The target is the arabinose operon regulatory protein from Streptococcus.

Target sequence: MNHFQDKIRYQAYLNRESNFHHHRYDEELQQYLWIKEGNPTEAANAGQAMFTSDLTGALSTDPLREKRYLFVASTTLATRFAIQGGMPEEEAYNTSDLFIQEMDKLHDIDSINHLQERMMRTFAESVQKQRKQTIQQLPILRCIEYIEDHLHQTITLDMLASHIDYSPNYISQLFQKEMKEKLSSYILRRKIEVAQNMIQSRNFNLLEISEILAFSSQSYFSKIFKKYTTQTPRQFQQSLPNEAIQTKN

Starting minibinder: MRRRRAKRRIKRALFRFLTSLFKNPNSPFFSSTNIRVIAAIASSLLSEEEGLSLLRRAREKSGGGGRGVFRAARRYFLIFAARRRRRRRRR

The two are predicted to dock like this:
Amino acid sequence: MNHFQDKIRYQAYLNRESNFHHHRYDEELQQYLWIKEGNPTEAANAGQAMFTSDLTGALSTDPLREKRYLFVASTTLATRFAIQGGMPEEEAYNTSDLFIQEMDKLHDIDSINHLQERMMRTFAESVQKQRKQTIQQLPILRCIEYIEDHLHQTITLDMLASHIDYSPNYISQLFQKEMKEKLSSYILRRKIEVAQNMIQSRNFNLLEISEILAFSSQSYFSKIFKKYTTQTPRQFQQSLPNEAIQTKN
Amino acid sequence: MRRRRAKRRIKRALFRFLTSLFKNPNSPFFSSTNIRVIAAIASSLLSEEEGLSLLRRAREKSGGGGRGVFRAARRYFLIFAARRRRRRRRR
């Protein structure tokens, strides 16, 4: 029962007698923190320095097998830190699997060392890409927030762009790219979705809804409503159940 | 002017909506989006005192129910009113 614990104690004794120390914990983590931060050059350089160092303990009498163990361990950590940095989980696991499969085909230490550098770089590049996309998505999230708070008004591109401190052309193009929908179409669709809820609540007539949502006329409101729902507002209203709205589901 | 008539219609619609909301606060037709839109409209049309008065009168007419929803609606209204004041100072 305590036989393995005795071996641990004996190994610590041997290390003290030989003045052997593993590399520092914070140095080991720094290579993976570069992945989390999306810094490919620093991740690859620190990873290679650590992976080719003599500061690991002896894991096998076979040097090639030892490198395979270290590669799998490094890839596992890189995967976890890449996920923490924003890399999609399924992409990270697939990348890990593919790198381990590629390593399994290699039969010399130099090739495994080179693949480990590429592995660290690839994970960090994926995180870097996600961080750049998130930065581009932040202005879009601010657009959506502004639109949601101003559905009761006419929303112009100039008003929106001014609010978020971006040029009108840039934000219009970015919105269409990220949302796959024109900004103007998105605004109208959101107004119609709110209009449907207002009709269902049975607290608003159609003139009131058109005015609340700042349509230029009830006629134009009806045209847009039909475009997005395939029914006129009156047809949608008439399709509702005659029964009272249940308060408890 | 049509603007004055539209404002009065919208105020009456807001009152009916709030009365219904406080009467039946768990209805699936009272989404957070609808409450936010209504609060934004109220903050744009009404002074802080007028808006708070509208909320209280709607709750009284509903029979005084919906304390949690009343507090939420009041919170949204005050948030939008504060945002509007900040924007005016910036301009």

Every structure and every effect on binding described here is a computed estimate, not a measurement.

What happens with A13I+I38Q, when the binder's A13 rests against target F204 and E208, and its I38 also touches F204? Predicted binding is weaker, and the complex cannot be placed with confidence. Isoleucine may crowd the space alanine fits, or polar glutamine may suit the aromatic ring poorly, but the trial cannot separate the two.

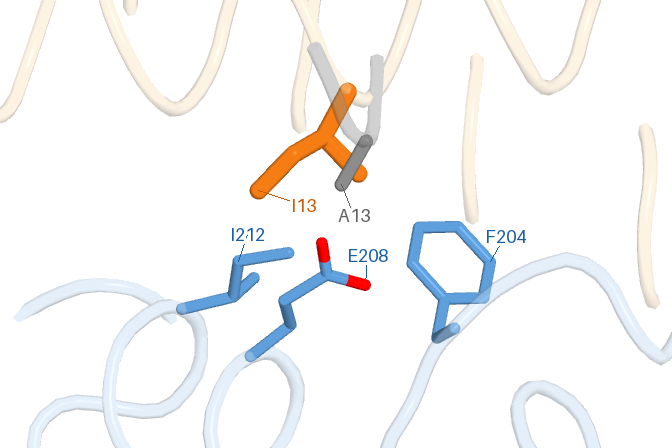
A13I near target F204, E208 and I212, with the old side chain in gray, the new one in orange and target residues in blue. Throughout, dashed lines are the polar contacts of just the one model drawn; the discussion ignores those that don't recur across predictions.

Can leucine stand in for the binder's F17, which lies against target N203 and F204? With F17L, the modelled interface deteriorates and no reliable pose emerges. Leucine is also hydrophobic, so the size or flat face of the phenylalanine ring probably matters here.

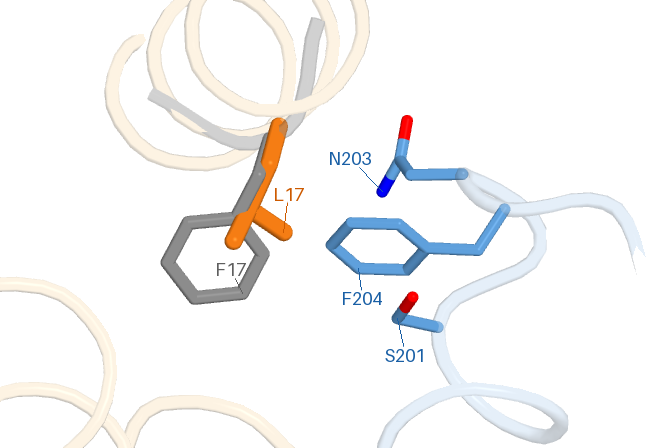
F17L beside target S201, N203 and F204.

How does S27D+F29V fare in a binder loop where S27 has no lasting target contact and F29 touches target Q200 and S201? Predicted binding is stronger, and this becomes the working design. V29 reaches the same two residues, while D27 finds no steady partner. A large ring seems unnecessary at 29, though the contacts do not reveal which change helps.

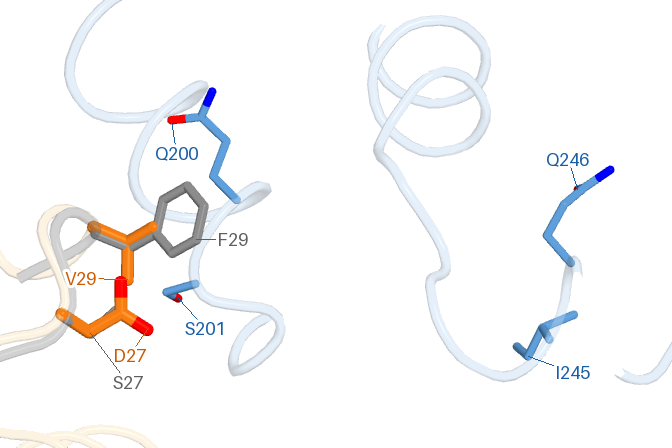
S27D+F29V with target Q200, S201, I245 and Q246.

What about R16Q+S20W+R36K? The binder's R16 forms a salt bridge with target E208 and a hydrogen bond to the backbone of N203, S20 also hydrogen-bonds to N203, and R36 pairs with target D149. The combination is computed to be strongly unfavorable, leaving no trustworthy pose. Losing the charge at 16, adding bulk at 20 and shortening the side chain at 36 could each contribute.

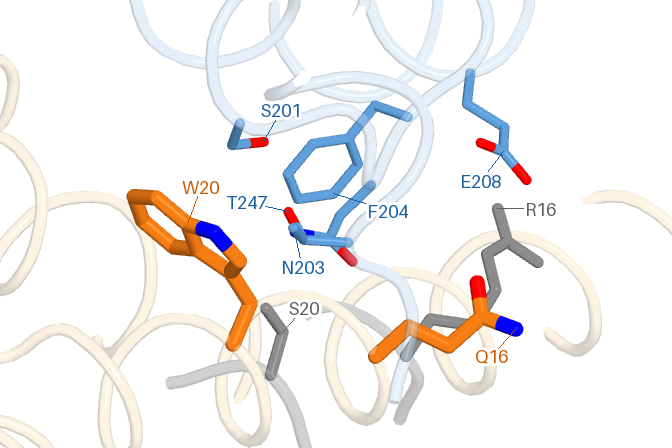
R16Q+S20W near target S201, N203, F204 and E208.

Is I10L+R16K tolerated, given that the binder's I10 lies on target E211 and I212, and R16 holds N203 and E208? Predicted binding is weaker. L10 retains only I212, and K16 merely grazes N203, without the salt bridge. Binder F17 gains target S201, but R9, A13 and I38 lose packing on target L207, E208 and F204, respectively. Lysine may be unable to bridge two partners as arginine's broad tip does, although it is not tested alone.

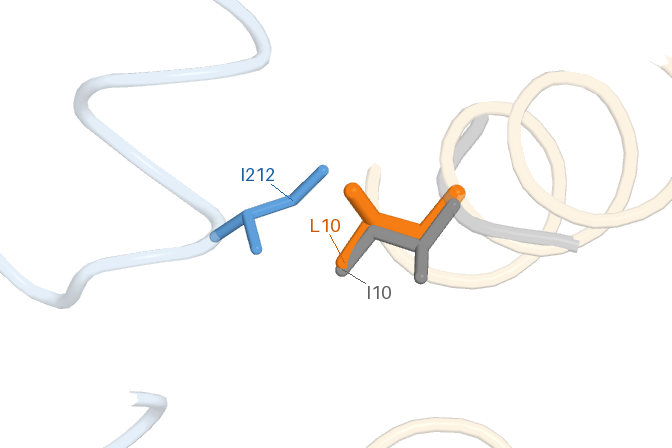
I10L beside target I212, with the old binder overlaid on the new pose.

What does R36Q do on its own, at the binder arginine that pairs with target D149? The modelled interface deteriorates, and the binder's placement becomes uncertain. Glutamine can hydrogen-bond but carries no charge, so the salt bridge likely helps hold this design in place.

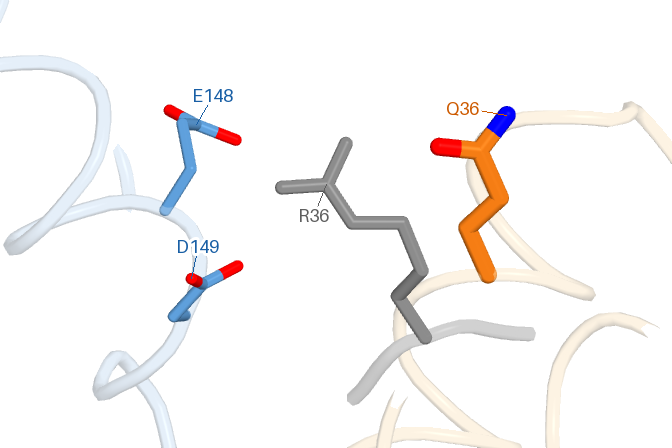
R36Q near target E148 and D149.

How does the interface respond to R9Q+R36E? Besides the R36 link to target D149, this involves the binder's R9, which runs along target L207 and E208 and forms a salt bridge with E211. Predicted binding is much weaker, with no dependable pose. Neither new residue can form those salt bridges, and E36 would put a negative charge near D149, where repulsion is plausible.

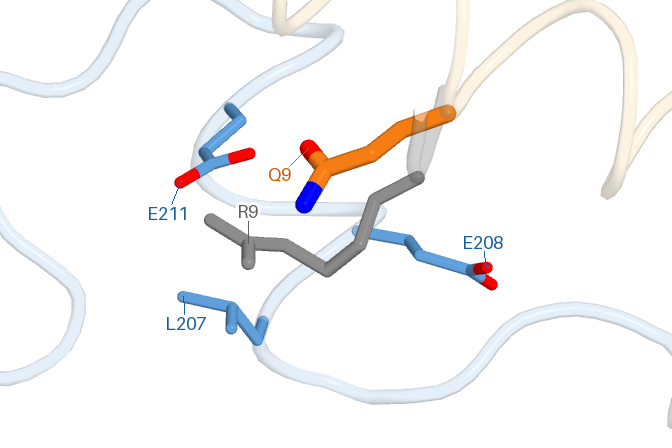
R9Q with target L207, E208 and E211.

What comes of N34L+S44R+E60R, when the binder's N34 only brushes target V194 and N197, and neither S44 nor E60 has a steady target contact? The modelled interface improves greatly, and all three changes enter the working design. The pose shifts: L34 settles against target N197 and M198, R44 lightly touches target H152 and Q153, and R60 has no lasting partner. In the binder loop, N26 now meets target D26, V29 meets target N197, and S32 makes a backbone hydrogen bond with target E37. Hydrophobic packing between leucine and methionine is an appealing explanation, but no single change can be credited.

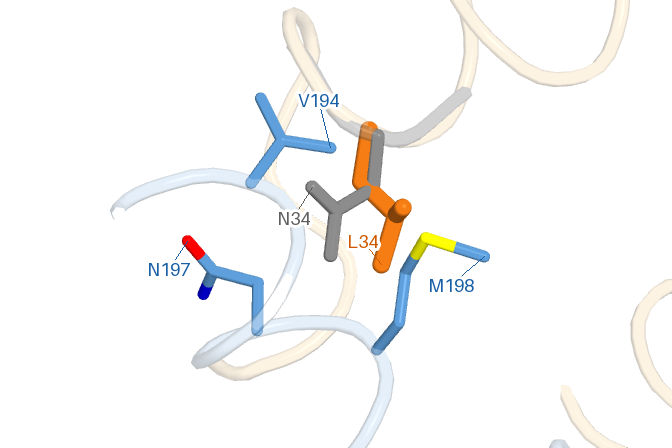
N34L with target V194, N197 and M198, the old binder superimposed on the new pose.

Does the binder need the methyl group of A40, which presses on target H152? A40G is computed to be favorable and is carried forward. G40 hardly touches H152, and the binder loses both the S32 bond to target E37 and a salt bridge from its R75 to target E42. These contacts do not explain the gain, though extra room for the histidine is one possibility.

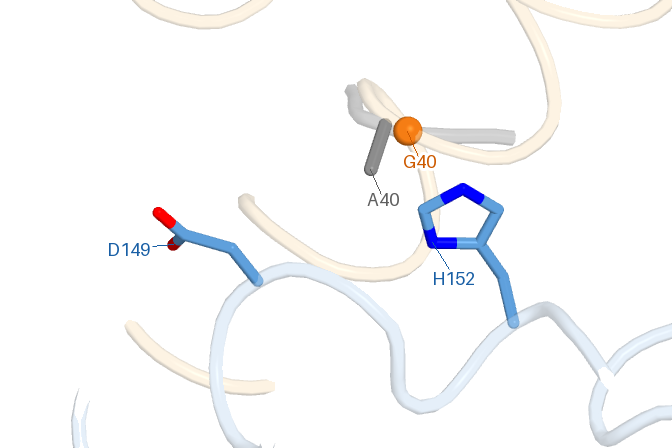
A40G near target D149 and H152.

What is the effect of I10L+Y76L+F80Y, with the binder's I10 on target E211 and I212, Y76 lacking a steady contact, and F80 against target D149? Predicted binding is about the same, so the working design stays. L10 adds target E208 to its contacts, L76 remains unengaged, and Y80 keeps its packing while hydrogen-bonding to D149. That bond may simply replace bonds to water, or the changes may offset one another.

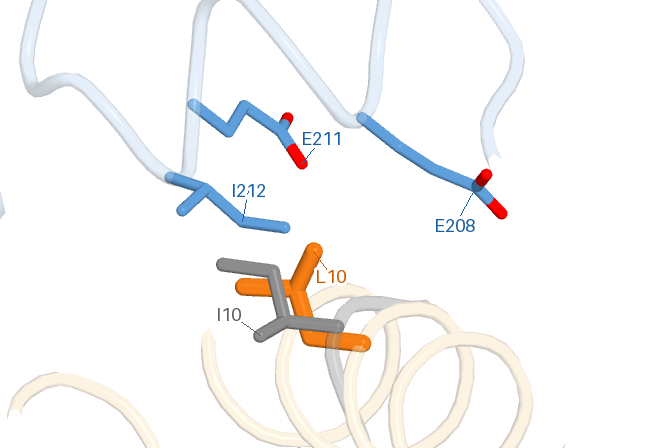
I10L beside target E208, E211 and I212.

Would V37T+I38V suit the binder's second helix, where V37 sits against target L151 and V194, and I38 against target F204? The modelled interface deteriorates sharply. T37 keeps V194 but trades L151 for H152, and V38 scarcely reaches F204. Binder T33 gains a hydrogen bond to target E148, while I10 loses target E211. A hydroxyl in a greasy patch and a shorter side chain beside F204 probably both loosen the hydrophobic packing.

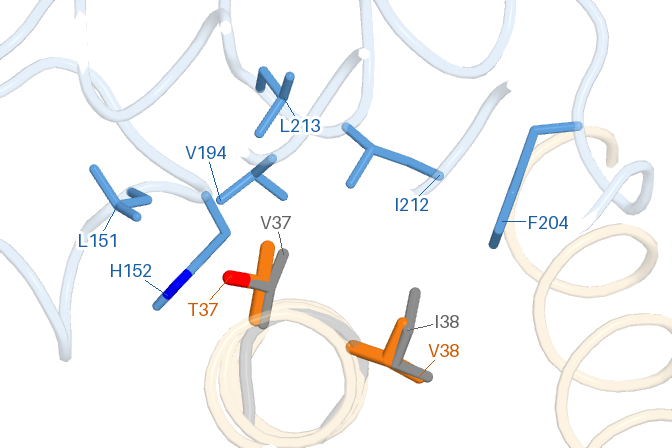
V37T+I38V among target L151, H152, V194, F204, I212 and L213.

How does S31P play out, where the binder's loop serine hydrogen-bonds to target N197? Predicted binding is weaker. P31 still touches N197, but the hydrogen bond is gone. Proline has neither a hydroxyl nor a backbone NH to donate one, and its rigidity may also constrain the loop.

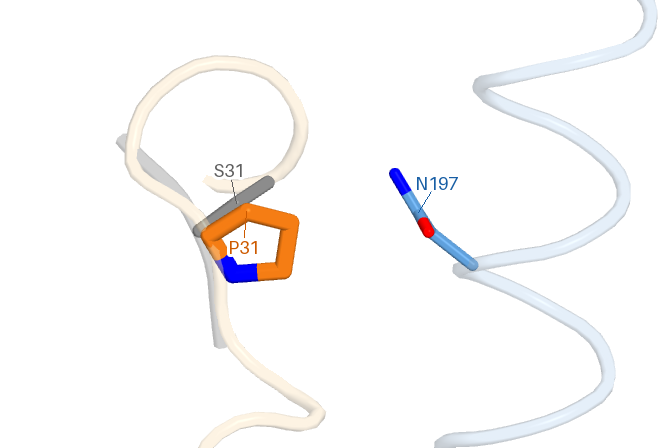
S31P next to target N197.

And I10L+V37T+G51A, with the binder's I10 on target E211 and I212, V37 on target L151 and V194, and G51 making no steady contact? The set is computed to be unfavorable. L10 keeps only I212, T37 again swaps L151 for H152, and A51 finds no partner. Binder T33 bonds to target E148 and I38 reaches I212, but F17 loses target N203 and I41 loses H152. Since both designs carrying V37T fall behind, position 37 likely prefers a nonpolar residue, though this change is never isolated.

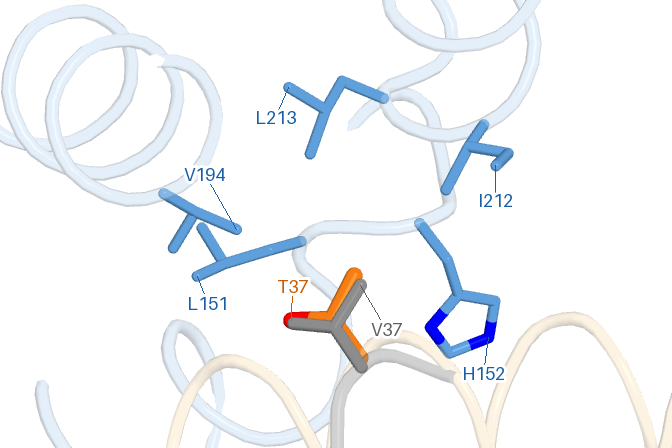
V37T with target L151, H152, V194, I212 and L213.

Does A73I matter, at a position in the binder's fourth helix with no lasting target contact? Predicted binding is essentially unchanged, and the change is not kept. I73 also stays clear of the target, which may explain the indifference. New hydrogen bonds from binder T33 to target E148 and R190 bring no evident benefit.

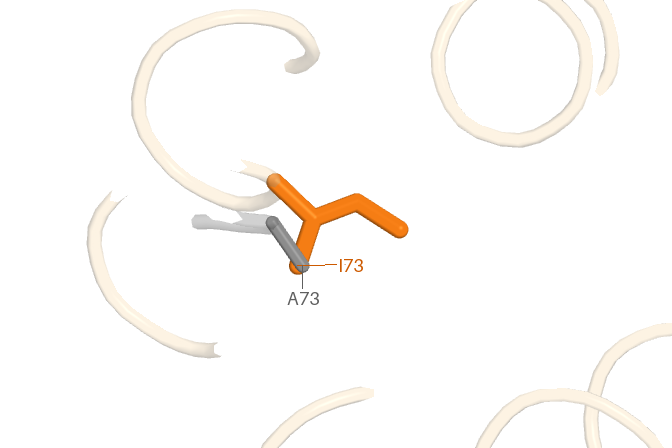
A73I, with no target residue close enough to be drawn.

What follows from I41A, where the binder's isoleucine lies against target H152 and I212? The modelled interface holds about level, and the working design keeps I41. A41 only skims those residues, but binder R44 now hydrogen-bonds to the backbones of both, and F80 reaches H152. Meanwhile, R44 lets go of target Q153, and S31 loses its bond to N197. Rearranged neighbors may be making up for the missing bulk.

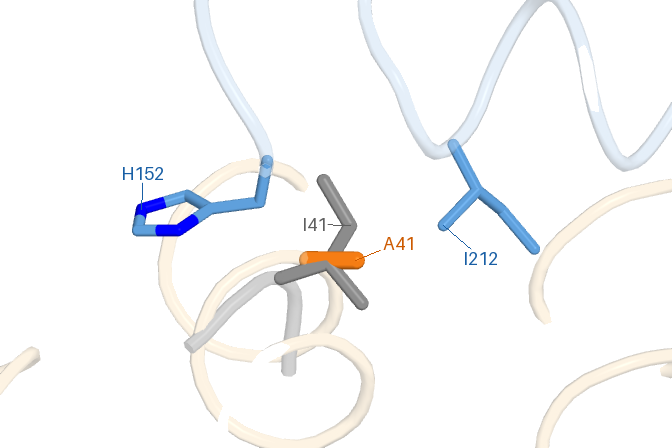
I41A beside target H152 and I212.

The best design overall carries S27D+F29V+N34L+A40G+S44R+E60R. Its predicted binding is much stronger than that of the starting design, and its interface is modelled with confidence.

Final sequence: MRRRRAKRRIKRALFRFLTSLFKNPNDPVFSSTLIRVIAGIASRLLSEEEGLSLLRRARRKSGGGGRGVFRAARRYFLIFAARRRRRRRRR

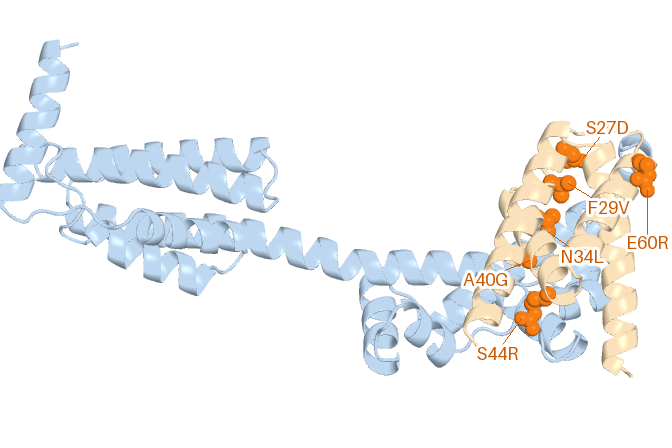
The final complex, with the target in pale blue, the binder in pale orange and the side chains that differ from the start as orange spheres.

For this target, the predictions favor a hydrophobic center with charged and polar partners around it. Target F204 is best met by the binder's small A13, aromatic F17 and full-length I38. Nonpolar V37 covers target L151 and V194, and L34, part of the largest predicted gain, covers N197 and M198. Binder positions 10 and 41, near target I212, appear more forgiving, while glycine is preferred over alanine at 40, beside H152.

Around that center, the predictions favor binder arginines facing target acids: R9 with E211, R16 with E208, and R83 with D149. R36 matters before the pose shifts, but is not among the final contacts. Binder S20, S31 and R44 supply hydrogen bonds to target N203, N197 and Q153, respectively. The models argue against leucine at 17 and proline at 31 and, less directly, against polar residues at 37 or 38, a shorter side chain at 38, added bulk at 13 or 20, and replacing the arginines that face the target's acidic residues.